The target is the phenazine biosynthesis protein PhzF from Actinomycetes.

Target sequence: MEEPVRRQLAAALRVAPGDIVDACWLVNGPEWIGVLLESAGQVLALEPNHAAMGDLKIGVIGPHAPGAGADFEVRTFLPGDAMAEDPVTGSFNAGAAQWLMGTGRAPEQYVASQGTVLGRAGRIHVSAEGGDIWVGGESTTCIQGTVLL

Starting minibinder sequence: DFHYFKAGSPNVQVKETKDTVEVTVFHGDGFSKPILVLKAKKGERIADISVAVPEGADPNFTITLRRL

Here is the predicted structure of the unmutated complex.
Amino acid sequence: MEEPVRRQLAAALRVAPGDIVDACWLVNGPEWIGVLLESAGQVLALEPNHAAMGDLKIGVIGPHAPGAGADFEVRTFLPGDAMAEDPVTGSFNAGAAQWLMGTGRAPEQYVASQGTVLGRAGRIHVSAEGGDIWVGGESTTCIQGTVLL
Amino acid sequence: DFHYFKAGSPNVQVKETKDTVEVTVFHGDGFSKPILVLKAKKGERIADISVAVPEGADPNFTITLRRL
């Protein structure tokens, strides 16, 4: 990843450049930038600088300690007139799984926690099976019925 | 209930058996927004429909059906 982009990420996340363990473009360029930090605590402590983001879609992931109830913490930040943070982001978690499993940094099954800072309990279950990566989790049916086609 | 999508796949998944078709739509960017499931027997004009919200996602949503 180019040095100017790494400096922009550090500025946008308000971290030292050395705090970024790795960073990667996910899914054919500017769809997401994935950022790996050393810990879930660092992810939870982030206070992003919206003005420094430009047009970057930034997803951040960091490992929890064993026994924490989830394996990784995830936060996603979207650009725009005002910065938005998503409580659950399937596309980022899918891209991060491909990246971190492909680099030996994630197990073949894990749970990511997302939305914690927003007061949401996002739980994204990731499983590698037969050369495919499956991403999803629990959901609550809120509408059920029939429709005429 | 659990819903999964395959990384790198389109947001619409179709499962077809001899007798049934099931369409699952992961609105937006996968497991982020309400999930729409339609299931029907082939040759019938009635489908079961359900909408499910992923754990932790925003529970407030609007569904609008429009003729294209």
């Amino acid at each position: 990843m180019e040095e100017p982009v790494r400096r922009q990420l550090a500025a946008a996340l308000r971290v030292a450049p050395g705090d970024i363990v790795d960073a990667c473009w996910l899914v054919n360029g500017p769809e997401w930038i994935g950022v790996l930090l050393e810990s879930a605590g660092q992810v939870l402590a982030l206070e992003p600088n919206h003005a420094a983001m430009g047009d970057l879609k930034i997803g951040v992931i960091g490992p929890h300690a064993p026994g924490a109830g989830a394996d990784f913490e995830v936060r996603t930040f979207l650009p725009g007139d005002a910065m938005a943070e998503d409580p659950v982001t399937g596309s980022f978690n899918a891209g991060a799984a491909q990246w971190l499993m492909g680099t030996g940094r994630a197990p073949e099954q894990y749970v990511a926690s997302q939305g914690t800072v927003l007061g949401r309990a996002g739980r994204i279950h990731v499983s590698a099976e037969g050369g495919d990566i499956w991403v999803g989790g629990e959901s609550t049916t809120c509408i059920q019925g029939t429709v005429l086609l | 209930d659990f819903h999964y999508f395959k990384a790198g796949s389109p947001n619409v998944q179709v499962k077809e058996t001899k007798d049934t078709v099931e369409v699952t739509v992961f609105h937006g960017d996968g497991f982020s927004k309400p999930i729409l499931v339609l299931k029907a027997k082939k040759g019938e004009r009635i489908a079961d429909i359900s909408v499910a919200v992923p754990e932790g996602a925003d529970p407030n949503f609007t569904i609008t059906l429009r003729r294209l």

All structures and binding outcomes here are computed predictions, not measurements.

## Candidate 1: E55Y

The starting design is the first template. Its loop residue E55 rests against the target's R123 and E138, sharing a backbone hydrogen bond with E138 despite their like charges. With E55Y, the rank is about the same and the template stays.

The tyrosine keeps that bond and packs against target A121 and E138, while binder D58 loses its salt bridge to target R120. That loss may offset any relief from repulsion.

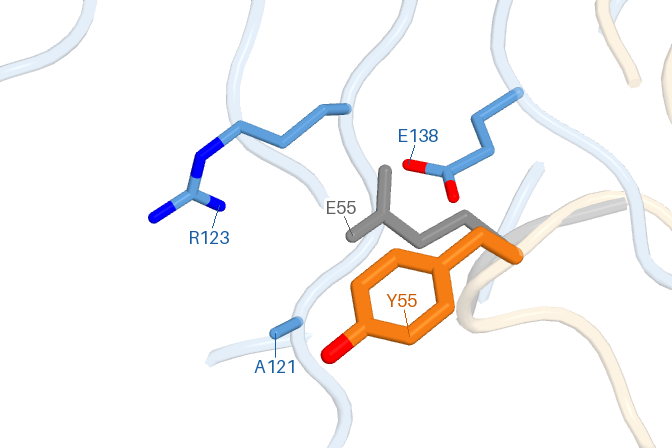
E55Y, with the old side chain in gray, the new one in orange, and target A121, R123 and E138 in blue. Throughout, dashed lines are the polar contacts of just the one model drawn; a bond that most other predictions lack is treated as absent in the text.

## Candidate 2: A7E, A52D, G56A

Binder A7 sits against target Q98 and I133 and bonds to the I133 backbone. Binder A52, in strand 5, only grazes target S139 to C142, and loop residue G56 lies loosely by target P87, V88 and R120 to G122. This candidate is far less likely to bind, by the model, and is dropped.

No reliable binding pose emerges, so the new contacts are unknown. Added charge or lost glycine flexibility could be responsible, but no swap can be singled out.

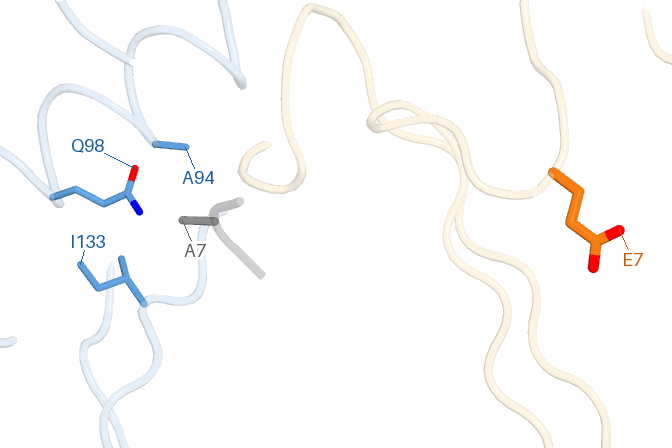
A7E overlaid on the template's pose, with target A94, Q98 and I133.

## Candidate 3: Y4R

Y4, in the binder's first strand, lies against target H125, W134, V135 and G136. Arginine here leaves predicted binding about level and is not adopted.

R4 retains only the W134 packing but forms a salt bridge with target E129. The charge pair plausibly makes up for the lost aromatic contact.

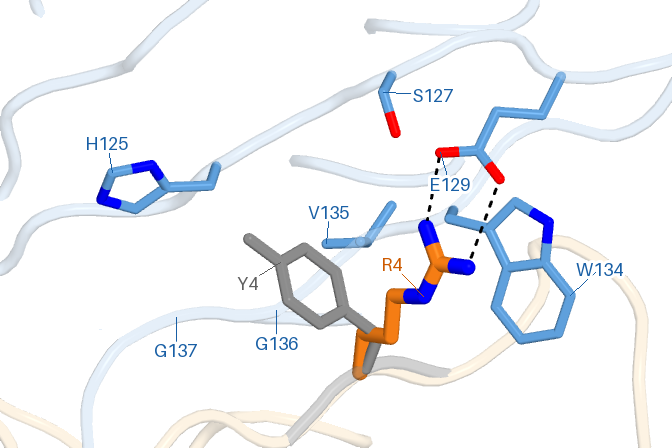
Y4R beside target H125, E129 and W134 to G137.

## Candidate 4: K6Y, R45K, V53A

Binder K6 touches target D132 and W134, while binder R45 and V53 hydrogen-bond to the target backbone at L149 and T140, respectively. The candidate ranks far lower, so the template stands.

The model cannot place this binder with confidence. Putting a bulky ring where a positive charge lay near D132 may hurt, as may shrinking a strand-favoring valine, but both are guesses.

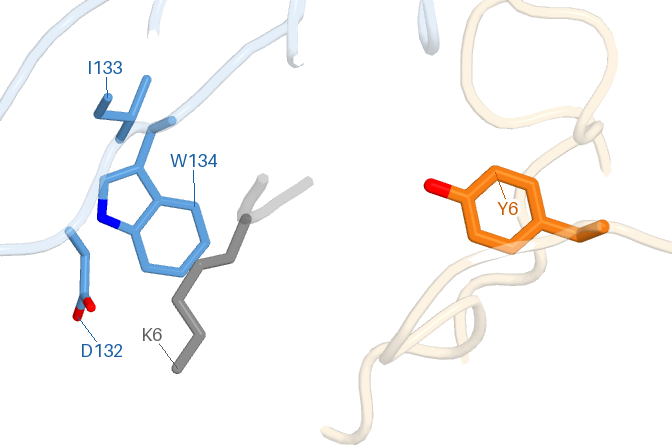
K6Y superimposed on the template's pose, with target D132, I133 and W134.

## Candidate 5: D1P

D1 opens the binder's first strand, pairing with the backbone of target S139 and hydrogen-bonding to T141. The swap to proline is predicted to boost binding, and this candidate becomes the template.

P1 gives up the T141 bond, keeps the pairing and adds a backbone-mediated bond to S139. Binder E55 also no longer holds its charge close to target E138. Proline's rigidity may help settle the end of the strand.

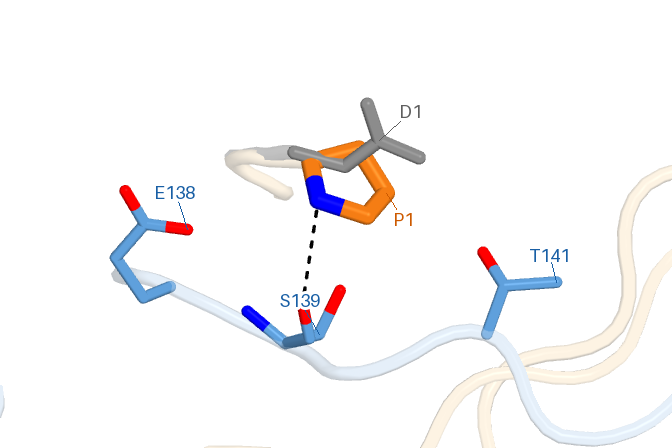
D1P with target E138, S139 and T141.

## Candidate 6: I49T

In binder strand 5, I49 pairs with the backbone of target G145 and lies along G145, T146 and V147. The modelled interface deteriorates with threonine, and isoleucine stays.

T49 preserves the backbone bond but packs only against V147. A smaller, more polar side chain probably suits this stretch less well.

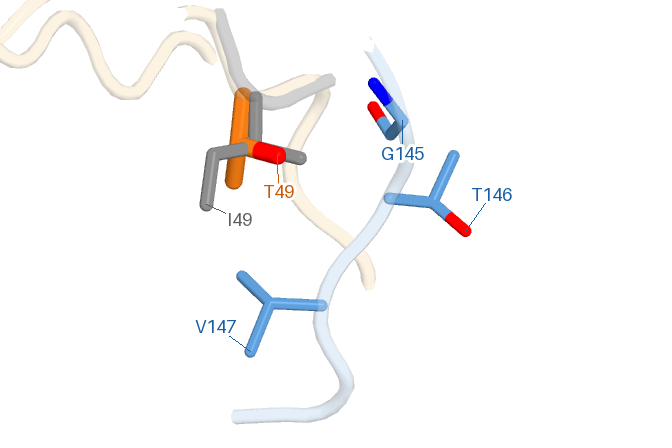
I49T against target G145, T146 and V147.

## Candidate 7: Y4R, G30F, A52H

Binder Y4 covers target H125 and W134 to G136, loop residue G30 has no lasting contact, and A52 only skims target S139 to C142. Together the swaps rank higher, and all three enter the template.

R4 again bridges to target E129. F30 packs against target G90 and S91 and bonds to the G90 backbone, while H52 both touches and hydrogen-bonds to target T141. Nearby, binder D29 shifts toward target T89 and D86, and binder S32 loses its bond to G90. Since Y4R alone was neutral on the earlier template, the new contacts at 30 and 52 are the likelier cause, though neither is isolated.

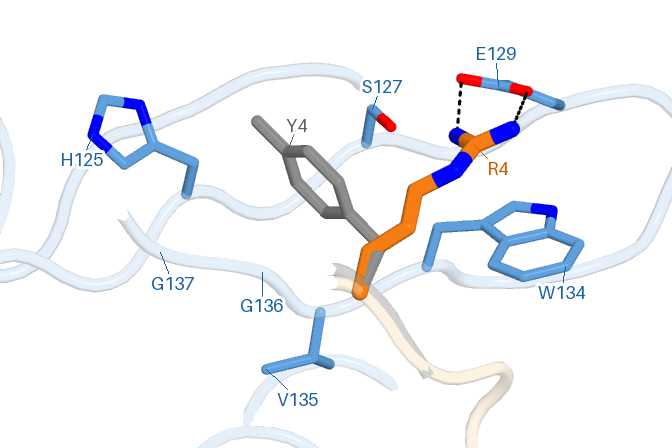
Y4R among target H125, S127, E129 and W134 to G137.

## Candidate 8: F2H

The ring of binder F2 lies over target H125 and G136 to E138. With histidine, the design is about as likely to bind, by the model, and F2 is retained.

H2 covers the same residues and adds a hydrogen bond to E138. A flat ring seems sufficient here, with no evident reward for the extra bond.

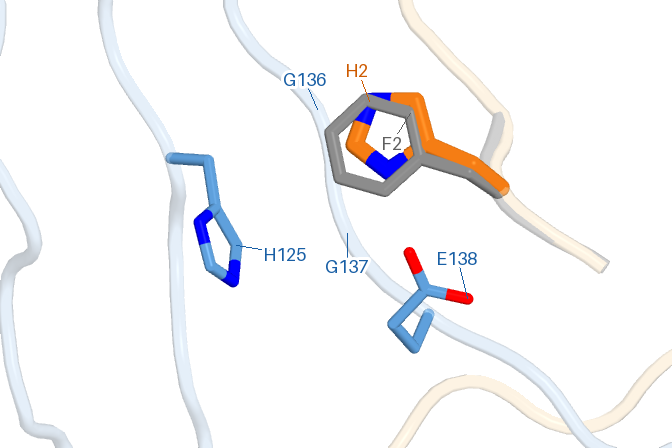
F2H over target H125, G136, G137 and E138.

## Candidate 9: R45M, S50L, P59Y

Binder R45 holds the backbone of target L149 through both its own backbone and its side chain. Binder S50 touches target Q144, and P59 brushes target R120. The combination is predicted to diminish binding and is set aside.

M45 keeps only the backbone bond, L50 still meets Q144, and Y59 finds no stable partner. Binder A57 loses its hydrogen bond to R120, and E55 leaves target R123. Removing proline may loosen that loop, although the other swaps could contribute.

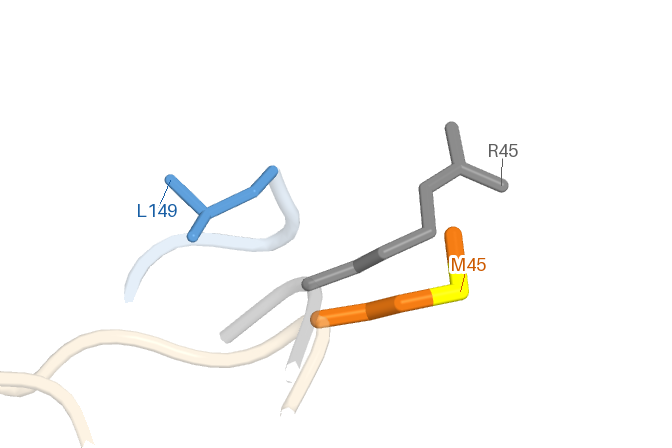
R45M next to target L149.

## Candidate 10: P1H

Binder P1 is tied to target S139 by backbone hydrogen bonds. Histidine in its place ranks lower, so proline remains.

H1 makes the same bonds, so local contacts do not explain the drop. Farther off, binder D29 rearranges its contacts around target T89 to S91. The result fits the idea that proline helps through its constrained shape.

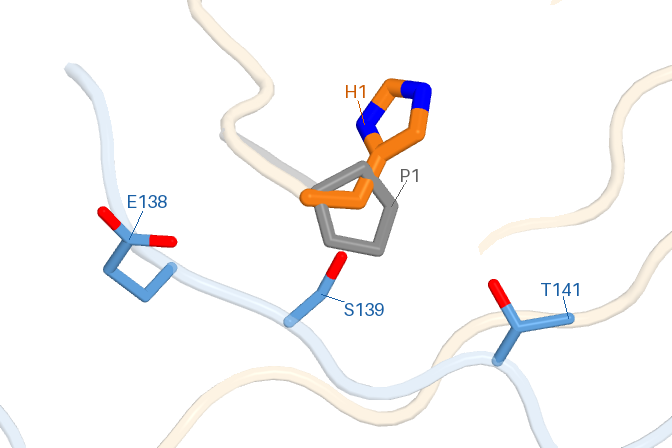
P1H near target E138, S139 and T141.

## Candidate 11: R45K

Binder R45 uses its side chain and backbone to bond with L149, the target's last residue. Lysine makes little difference to the modelled interface and is not carried forward.

K45 keeps just the backbone pairing, so the side-chain bond looks dispensable, at least while the positive charge remains. This also makes R45K a less likely cause of candidate 4's fall.

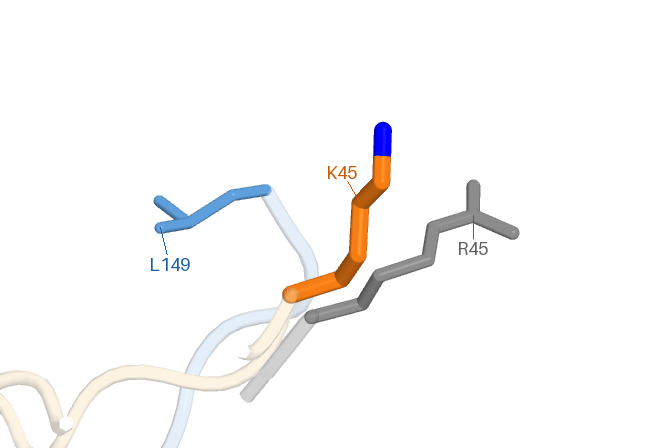
R45K beside target L149.

## Candidate 12: P1N, D29S, I49T

Binder P1 bonds to target S139, and I49 lines target G145 to V147. Binder D29 sits near the target's acidic D86, touches T89 and pairs with the G90 and S91 backbones. The modelled interface deteriorates sharply, and the swaps are discarded.

N1 bonds to target E138 and S139, S29 keeps only the G90 bond, and T49 loses steady contact altogether. Binder I46 also leaves target L148, and the salt bridge from D58 to target R120 breaks. I49T was already harmful alone, and weakening several sites at once probably compounds the damage.

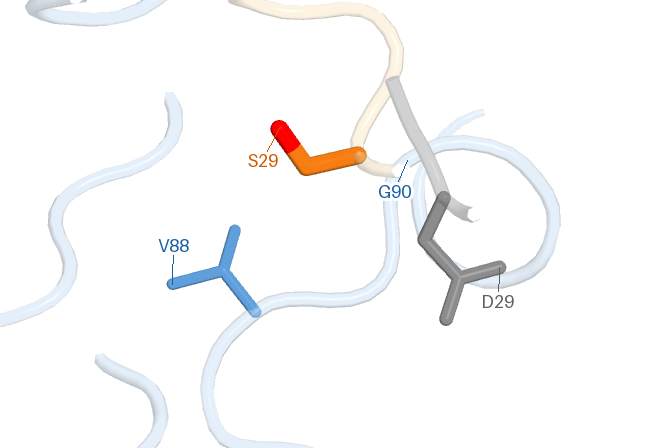
D29S with target V88 and G90, the old binder overlaid on the new pose.

## Candidate 13: P1Y, F5I, V53Q

Binder P1 bonds to target S139, and F5 nestles against target G90, A94 and V135. Binder V53 pairs with target T140 and touches C142. By the model, this candidate is less likely to bind, and the template is unchanged.

All three positions keep their backbone bonds, but I5 and Q53 lose their packing, and binder A7 slips off target Q98. Reduced nonpolar contact may matter, though replacing P1 could account for a decline by itself.

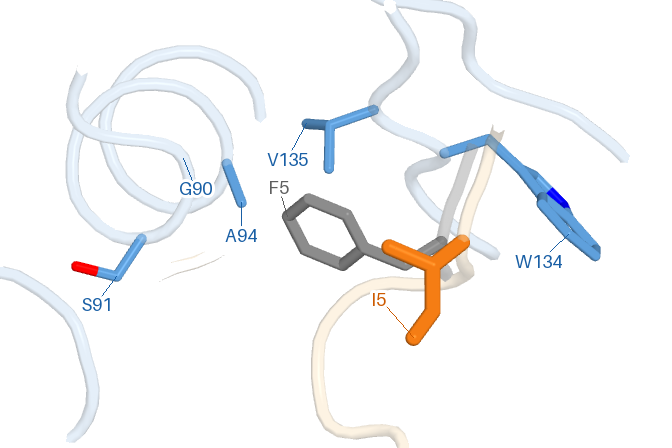
F5I among target G90, S91, A94, W134 and V135.

## Candidate 14: D29L

Binder D29 touches target T89 and bonds to the G90 and S91 backbones, with its charge close to that of target D86. Leucine ranks about level and is not taken up.

L29 keeps the backbone bonds, removes the like-charge pairing and packs against target W32, L78 and T89, while binder E55 loses touch with target R123. The lack of gain suggests that the backbone matters more than the side chain here.

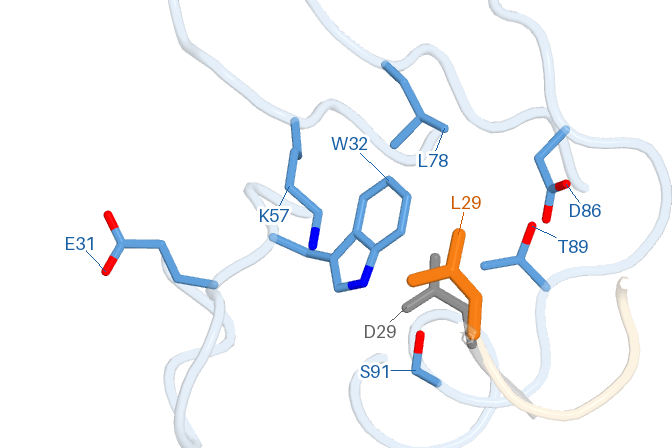
D29L surrounded by target W32, L78, D86, T89 and S91.

## Candidate 15: A7V, I46E, V53I

Binder A7 contacts target Q98 and I133, I46 rests on target T146 and L148, and V53 meets target T140 and C142. Predicted binding hardly moves, and the template is kept.

V7 packs against target A94 and I133, I53 preserves valine's contacts, and E46 scarcely reaches the target. Binder F5 loses its packing, while F30 gains contact with target V135. Gains and losses may cancel, or the packing of F5 and I46 may be less important than it looks.

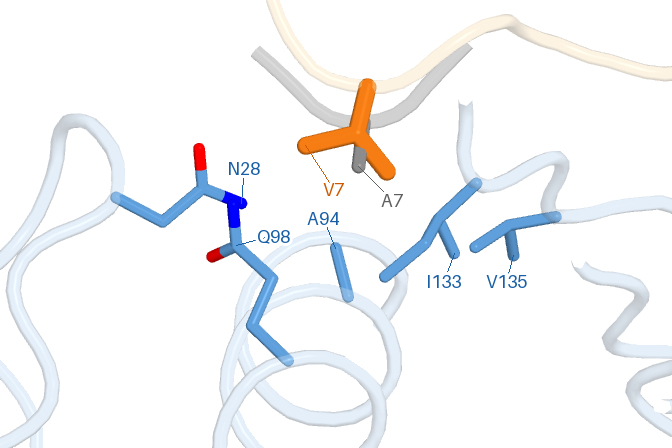
A7V with target N28, A94, Q98, I133 and V135.

## Candidate 16: D48T

D48, in binder strand 5, makes only glancing contact with target G145 and T146. The swap leaves the rank essentially where it was, so D48 stays.

T48 is just as peripheral, which probably explains the tolerance. Binder I49 loses its packing against target T146 and V147 without evident cost, so those contacts alone may not explain the preference for isoleucine.

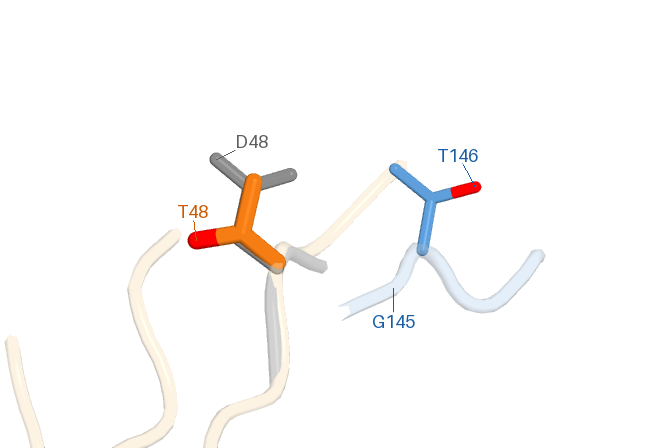
D48T near target G145 and T146.

## Candidate 17: S50T

Binder S50 leans on target Q144 from strand 5. The modelled interface holds steady with threonine, and the swap is not kept.

T50 touches target T141 as well as Q144, but the extra methyl group apparently adds too little to matter.

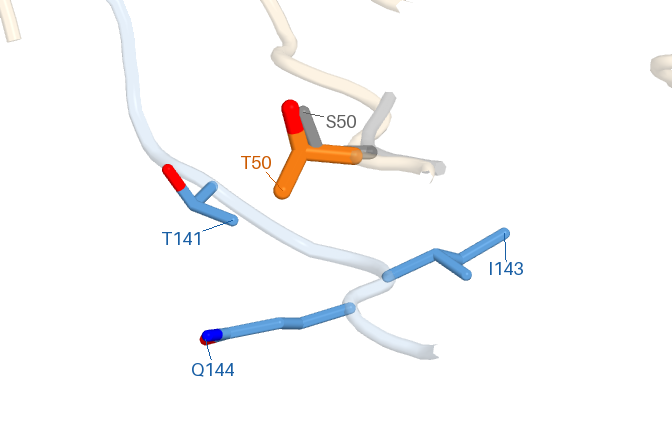
S50T alongside target T141, I143 and Q144.

## Candidate 18: A57Y

The backbone of binder loop residue A57 hydrogen-bonds to target R120. Tyrosine is predicted to diminish binding, and alanine is retained.

Y57 loses the bond and only brushes R120, and binder F61 comes away from target I143. The large ring may push the loop out of position.

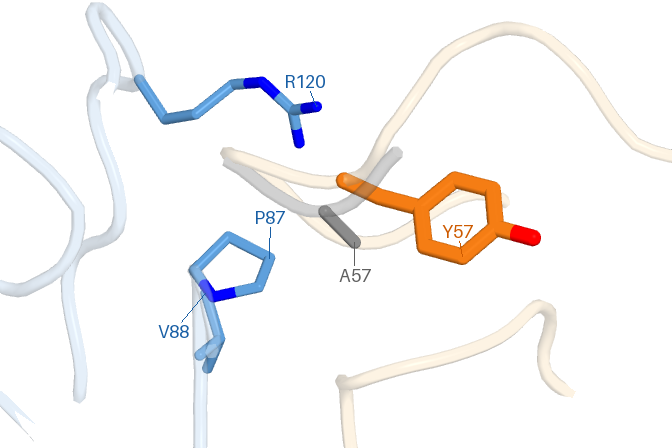
A57Y with target P87, V88 and R120.

## The final design and what the target favors

The best design is candidate 7, carrying D1P, Y4R, G30F and A52H. It ranks far higher than the start, and its interface is predicted with confidence.

Final sequence: PFHRFKAGSPNVQVKETKDTVEVTVFHGDFFSKPILVLKAKKGERIADISVHVPEGADPNFTITLRRL

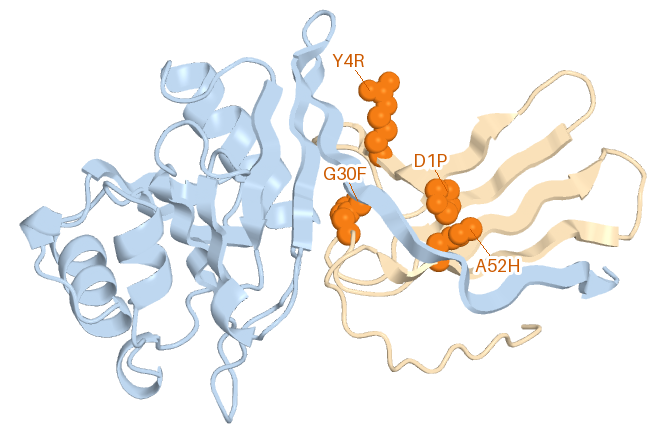
The final complex, with the target in pale blue, the binder in pale orange and the side chains that differ from the start as orange spheres.

The predictions favor a binder that pairs backbone to backbone with the target's strands. Binder residues 1 to 7 follow target I133 to S139, and binder residues 45 to 55 follow target E138 to L149. Binder loop 29 to 32 holds target V88 to S91, and loop 56 to 58 meets target R120.

Along the binder, the clearest predicted preferences are proline over aspartate or histidine at 1, hydrophobic isoleucine over threonine at 49, and small alanine over tyrosine at 57. R4, F30 and H52 are favored as a set. Rings at 2 and 5 and a branched nonpolar residue at 53 are reasonable to keep, on weaker evidence. Positions 2, 4, 29, 45, 48, 50 and 55 each tolerate the single swap tried, but an extra contact or a relieved charge clash there brings no clear gain.

The predictions argue against replacing P1, making position 49 polar or adding bulk at 57. They also strongly disfavor the combinations A7E/A52D/G56A, K6Y/R45K/V53A and P1N/D29S/I49T, although each swap's share is unresolved.